# Substitutions in a minibinder against a halobacterial FMN-binding protein

The target was the pyridoxamine 5'-phosphate oxidase-like FMN-binding protein from Halobacteria.

Target sequence: MTATALTRDEIDAFLRAQGTGVLSLTDGAETYAVPESFGYEGGSLYFQLVSDSDSQKLSFIETTNIATLTAFTDDPPRSVLVRGPLEPVPEADQERASSAIAANATIPALNVSLETATDELAFEFYRLVPRELSGRAFDPGP

Starting binder: MSEKVKRIVALSNYGARNRAVDAEELSKKIFDMIIDVIENDPEATEKDIKLAIKMFLNFVEVREKQ

Predicted complex (target, then binder):
């Protein structure tokens, strides 16, 4: 298995097609990793995250300086890492965030059971602004 | 964007992509939520209501193509 670097165009195409990954957060000692759906638009990743009753996730969002989004496929075998700050989306940009998520996300962003009353959940828009993007393709050897 | 509109957006995206969900049943729930926003949500702007309707129609349209 030979690993090669993806070009920026290949990374962009991957992120437009693959709207789910693992969002990794930290408090400096512990890691908190959770599957999330995202939209990819204008070079940024957009999320709609549950924000009120999951105090652990909110705490990790607040302590994380650089978050990581990891996405991968098995066929073909590819992976992409996106590293950067995870920040609230300003109100003026929330319509843009909504549209990006609707266009791209492949699995719902709800990390709670629908058995929970959805009219009591709070959601906030966040964006991951990439400082580093890297991708790998894993091909059979010679 | 008001909290109720954010819920409508979340549910619309969920329903559009989750084929296991009964589209007719969720559509009725989202429609009722939109009516509630129009009647009872003083924080929802006209722009918010327009977005909620757009997201609901996107959900309905995606599921009709299935």
């Amino acid at each position: 298995m030979t690993a090669t670097a993806l070009t920026r165009d290949e990374i962009d195409a991957f992120l437009r097609a693959q709207g789910t990954g693992v969002l990794s957060l930290t408090d400096g000692a512990e890691t908190y990793a959770v599957p999330e759906s995202f939209g990819y638009e204008g070079g940024s990743l957009y999320f709609q995250l549950v924000s009120d009753s999951d105090s652990q996730k909110l705490s990790f969002i607040e302590t994380t300086n650089i978050a990581t989004l990891t996405a991968f496929t098995d066929d073909p075998p590819r992976s992409v890492l996106v590293r950067g700050p995870l920040e609230p989306v300003p109100e003026a940009d929330q319509e843009r965030a909504s549209s990006a998520i609707a266009a791209n996300a492949t699995i719902p962003a709800l990390n709670v059971s629908l058995e929970t009353a959805t009219d009591e959940l709070a959601f906030e828009f966040y964006r991951l602004v990439p400082r580093e993007l890297s991708g790998r393709a894993f091909d059979p050897g010679p | 964007m008001s909290e109720k509109v954010k819920r409508i957006v979340a549910l619309s995206n969920y329903g559009a992509r989750n084929r296991a969900v009964d589209a007719e049943e969720l559509s009725k729930k989202i429609f009722d939520m939109i009516i509630d926003v129009i009647e009872n949500d003083p924080e929802a702007t006209e722009k918010d209501i327009k977005l909620a309707i757009k997201m609901f129609l996107n959900f309905v349209e995606v599921r009709e193509k299935q």

All structures and outcomes below were computed, and none has been verified by experiment.

Round 1. A10→W replaced a small residue in binder helix 1 that lay against target F123 and made a backbone hydrogen bond to target Q48. In this variant, predicted recognition of the target was far poorer. No reliable pose emerged, perhaps because the indole lacked room among its existing neighbors.

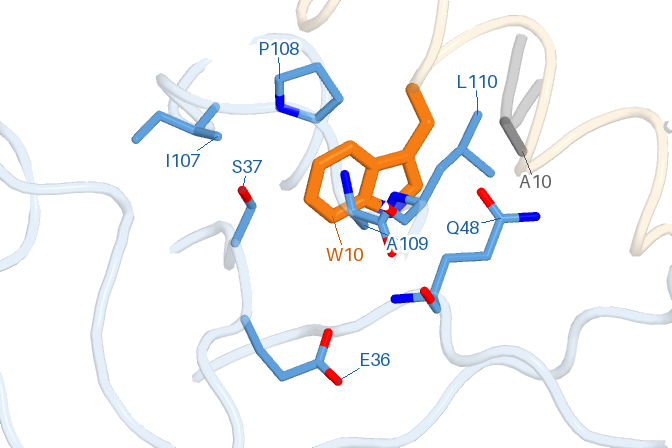
A10→W laid onto the earlier pose, with the old side chain gray, the new one orange, and target residues including Q48, P108 and L110 blue. Only one of the repeated predictions is pictured each time, with dashes for its possible hydrogen bonds; the text goes by what most predictions agree on, which may be fewer bonds.

Round 2. E3→D/L11→P/Y14→H altered an acid near target E124, a leucine on target T118 and a tyrosine on target P108, L110 and L114. Modelling suggested much lower affinity than before. The binder could not be placed reliably. Proline may have disrupted helix 1, although its effect was not isolated.

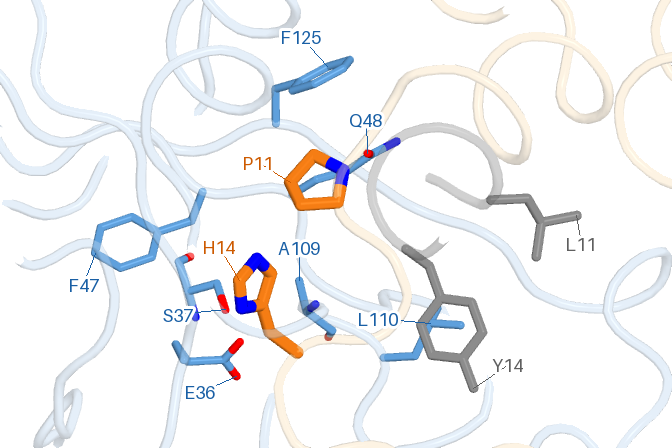
L11→P/Y14→H laid onto the earlier pose, near target Q48, L110 and F125.

Round 3. L51→F changed a helix 3 residue resting on target E95 and S98. Predicted binding was stronger than that of the starting design, and the variant became the template. F51 kept both partners, possibly covering them better with its broad ring. The pose shifted: binder K6 gained a salt bridge to target E91, and binder L11 reached target F123.

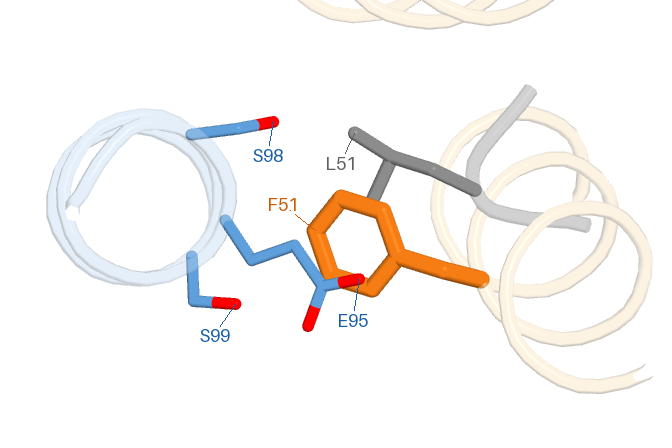
L51→F beside target E95, S98 and S99.

Round 4. R7→W/R17→K/D48→Y replaced an acid near target E95 and two arginines. R7 had hydrogen-bonded to the target backbone at T118 and L121, and R17 to target S37, I101 and N104. The variant was expected to bind far more weakly than the template. Its placement was uncertain, plausibly because both arginine networks were disturbed together.

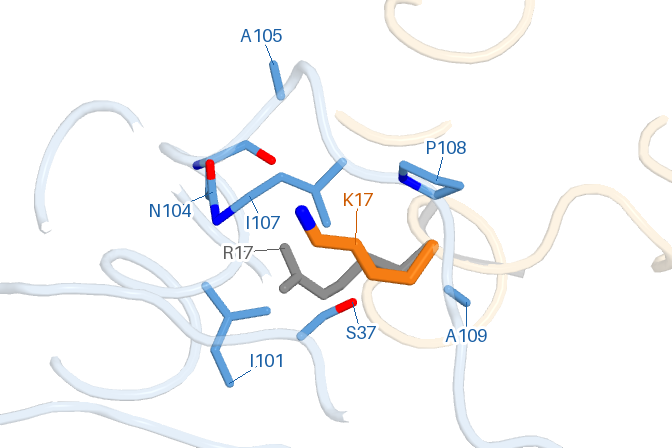
R17→K laid onto the earlier pose, near target S37, I101 and N104.

Round 5. A10→I enlarged the alanine next to target Q48 and F123. It left the modelled hold on the target much looser. I10 added packing against target Q48 and F125, but binder R7, N13 and Y14 each lost a contact, suggesting that the branched side chain displaced its neighbors.

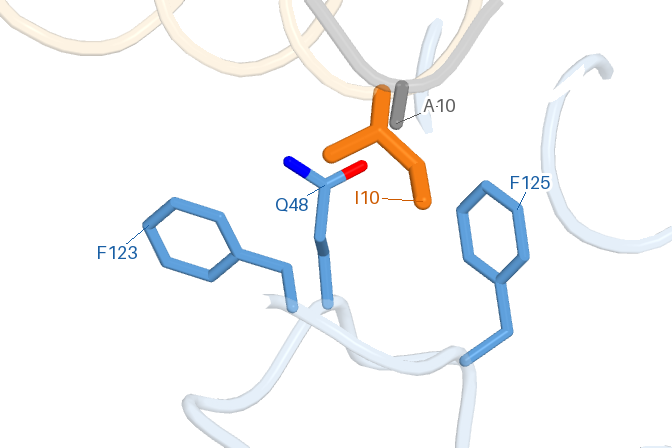
A10→I among target Q48, F123 and F125.

Round 6. K47→E/F51→I/N58→K changed the ring on target E95 and S98, along with two residues that grazed target E95 and A102, respectively. Computed association was strongly disfavored relative to the template. In a shifted pose, I51 retained only target E95, E47 had no stable partner and K58 remained peripheral. Reduced packing and added negative charge near that glutamate may both have contributed.

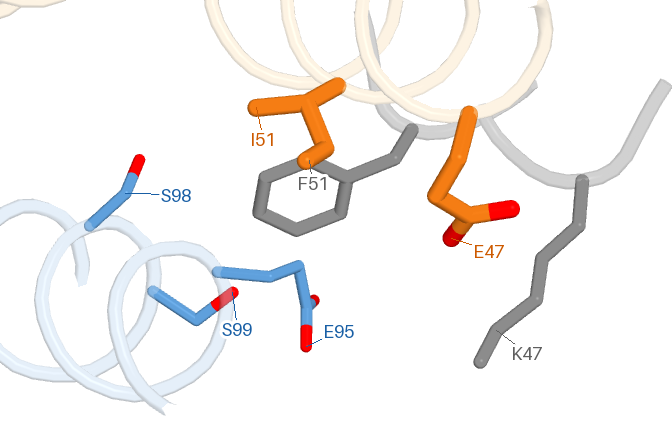
F51→I/K47→E near target E95, S98 and S99.

Round 7. M1→H/L11→W/N13→V replaced a methionine on target Q94 and E95, a leucine on target F123 and an asparagine hydrogen-bonded to target S98. Predicted recognition was poorer. W11 and V13 touched more of the target, but H1 only brushed target E91. The extra packing apparently failed to offset the losses, which included hydrogen bonds from binder positions 7 and 13.

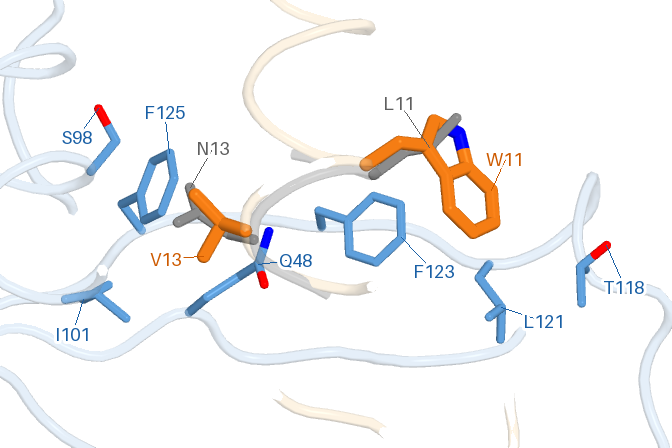
N13→V/L11→W with target S98, I101, L121 and F123.

Round 8. K29→E reversed the charge of a helix 2 lysine salt-bridged to target D119. The model left affinity about where it was, and the template was retained. E29 merely skimmed target T118, so the bridge probably contributed little, as is common for exposed ion pairs.

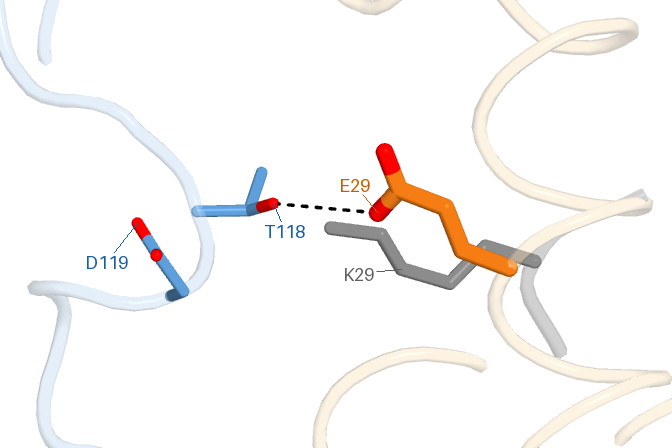
K29→E beside target T118 and D119.

Round 9. Y14→Q removed a ring seated against target V50, V112, L121 and F123. Predicted binding was far weaker than the template's. The pose shifted, and Q14 lay against target L110, hydrogen-bonding to its backbone. The hydrophobic patch had probably lost its main cover, with no other large side chain to take over.

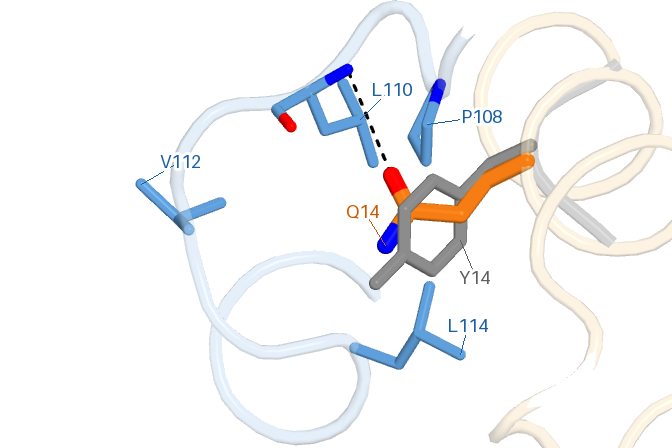
Y14→Q near target L110, V112 and L114, with the old binder laid onto the new pose.

Round 10. R17→K exchanged the arginine bonded to target S37 and the backbone of target I101 and N104 for another cation. The variant was expected to bind more weakly. K17 touched target I101 and P108 without those hydrogen bonds, suggesting that charge alone did not replace the guanidinium group.

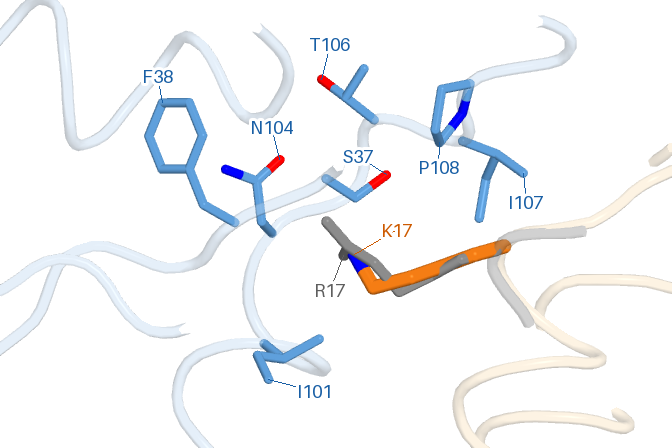
R17→K among target S37, I101, N104 and P108.

Round 11. R17→Q put a neutral amide into the same hydrogen-bond network. It left the predicted hold looser. Q17 made only glancing contacts, including target S37, I101 and P108, and was probably too short to bridge the arginine's partners.

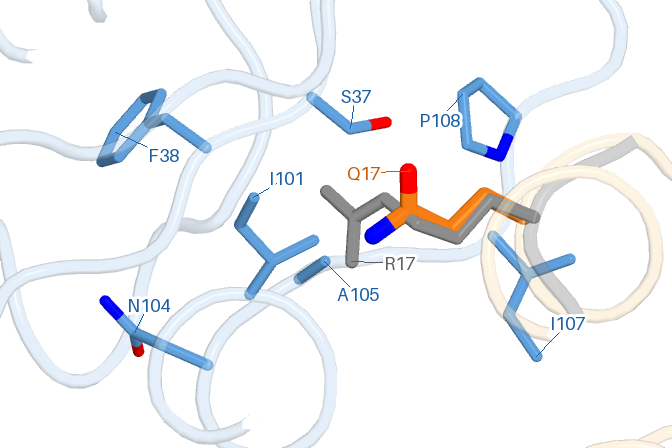
R17→Q among target S37, I101, A105 and P108.

Round 12. Y14→Q/R19→P/M55→S changed the tyrosine on the hydrophobic patch, a loop arginine without a stable partner and a methionine on target S98 and A102. Modelled association was strongly disfavored. The binder shifted, Q14 met target V112 and L114, and neither P19 nor S55 engaged the target. Y14→Q had been costly alone and could have accounted for much of this result.

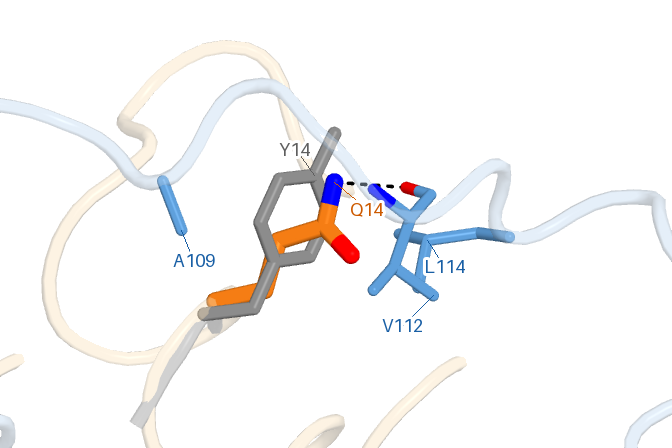
Y14→Q near target A109, V112 and L114, with the old binder laid onto the new pose.

Round 13. R7→M/Y14→Q/R17→K replaced that tyrosine and both arginines that bonded to the target backbone. Predicted recognition was poorer. In a shifted pose, M7 lay on target T118 and F123, Q14 touched target L110, and K17 bonded to the target backbone at I101, A102 and N104. The penalty was smaller than for Y14→Q alone, so these contacts may have partly compensated.

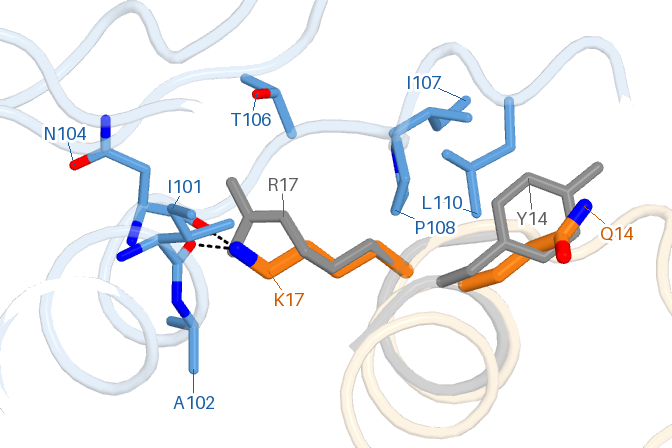
R17→K/Y14→Q near target I101, A102, N104 and L110, with the old binder laid onto the new pose.

Round 14. V9→A trimmed a helix 1 residue in marginal contact with target S98 and F125. The model suggested lower affinity. A9 still grazed target S98, but binder N13 lost packing and a hydrogen bond there. Valine may have helped position its neighbors, since its own contacts explained little.

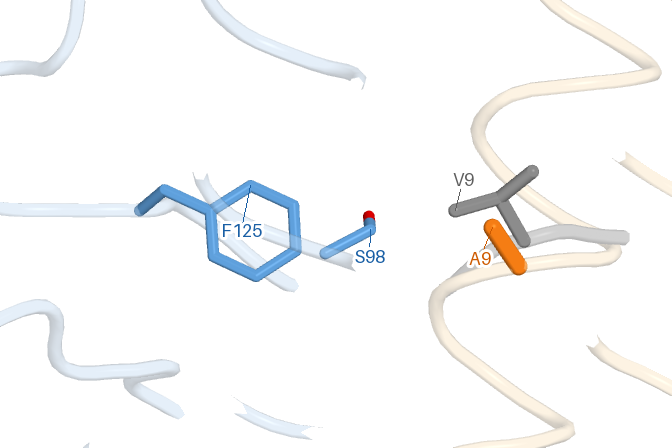
V9→A beside target S98 and F125.

Round 15. R7→V/Y14→G/N18→Q altered the arginine bonded to target T118 and L121, the tyrosine on the hydrophobic patch and a loop residue on target V112. Predicted binding was far weaker than the template's. No dependable pose was found. Lost anchoring side chains and a helix-weakening glycine were plausible causes, but could not be separated.

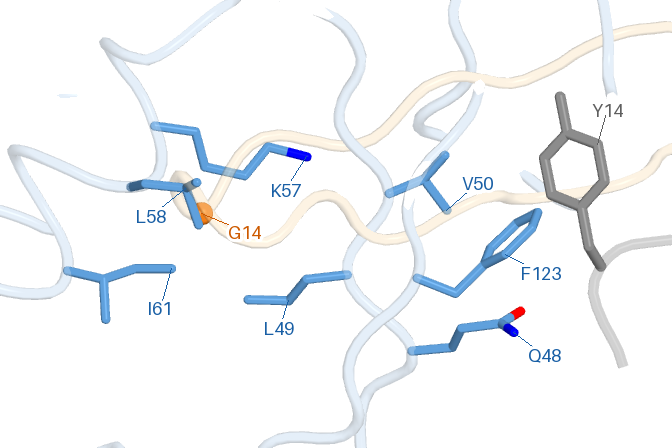
Y14→G laid onto the earlier pose, near target Q48, V50 and F123.

Round 16. L11→M/R17→S/F51→R changed the leucine on target F123, the arginine reaching target S37 and the ring on target E95 and S98. The variant was expected to bind much more weakly. Its position was unresolved. Serine presumably could not span the arginine's network, although the other substitutions may also have mattered.

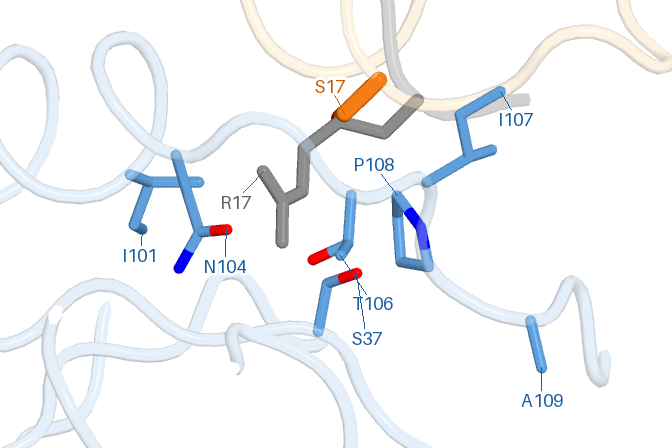
R17→S near target S37, I101 and N104.

Round 17. R7→K/A10→W/Y14→Q changed three residues along one face of helix 1, all touching target F123. R7 had also bonded to target T118 and L121, and Y14 had covered target V50 and V112. Together the substitutions left the predicted hold tighter, and the variant became the template. In a shifted pose, W10 packed against target Q48, V50, V112, L114 and F123, while Q14 rested on target L114. K7 bonded to the backbone of target A117 and formed a salt bridge with target D119. A10→W and Y14→Q had each fared badly alone, which suggested that glutamine made room for tryptophan while tryptophan took over the tyrosine's patch. The share of K7 was not isolated, and round 1 had also lacked binder F51.

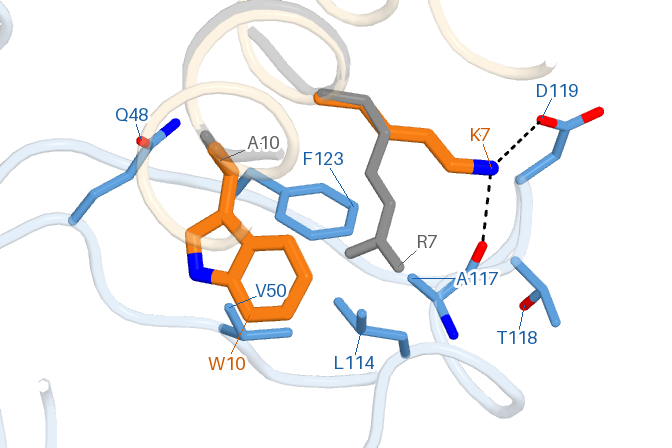
R7→K/A10→W near target V50, L114, A117, D119 and F123, with the old binder laid onto the new pose.

Round 18. L11→D replaced a leucine that now only brushed target L114. Computed association was strongly disfavored relative to the new template. D11 found no stable partner, binder K7 lost its bonds to target A117 and D119, and binder W10 left target V112. The carboxylate may have diverted K7 or destabilized the helix.

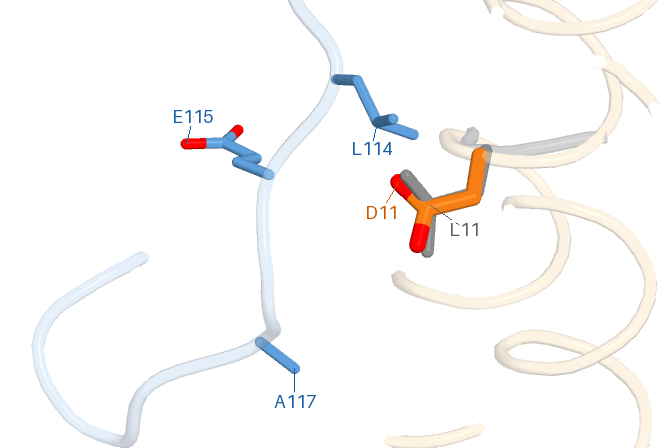
L11→D near target L114, E115 and A117.

The best design came from round 17 and carried R7→K/A10→W/Y14→Q/L51→F. Its interface was modelled with confidence, and its predicted binding was far stronger than that of the starting binder.

Final binder: MSEKVKKIVWLSNQGARNRAVDAEELSKKIFDMIIDVIENDPEATEKDIKFAIKMFLNFVEVREKQ

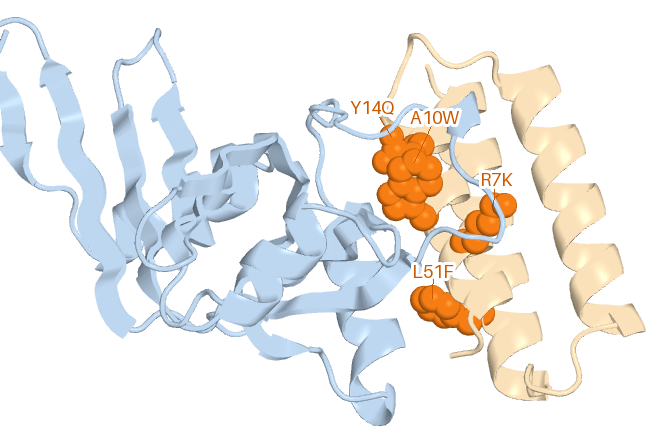
The final complex, with the target pale blue, the binder pale orange and the side chains changed by R7→K/A10→W/Y14→Q/L51→F as orange spheres.

Overall, the predictions favored one large aromatic side chain from helix 1 on the target patch formed by V50, V112 and F123, best supplied by binder W10 paired with the smaller Q14. Around it, they favored a cationic hydrogen-bond donor at binder position 7, facing the target loop around T118, and arginine at position 17, reaching the target backbone near N104. On helix 3, phenylalanine at position 51 was preferred against target E95 and S98. Binder V9 and L11 were worth retaining despite their light contacts, whereas position 29 tolerated a charge reversal. The predictions disfavored bulky hydrophobic residues at both 10 and 14, an aromatic at neither, shorter side chains at 17 and an acid at 11.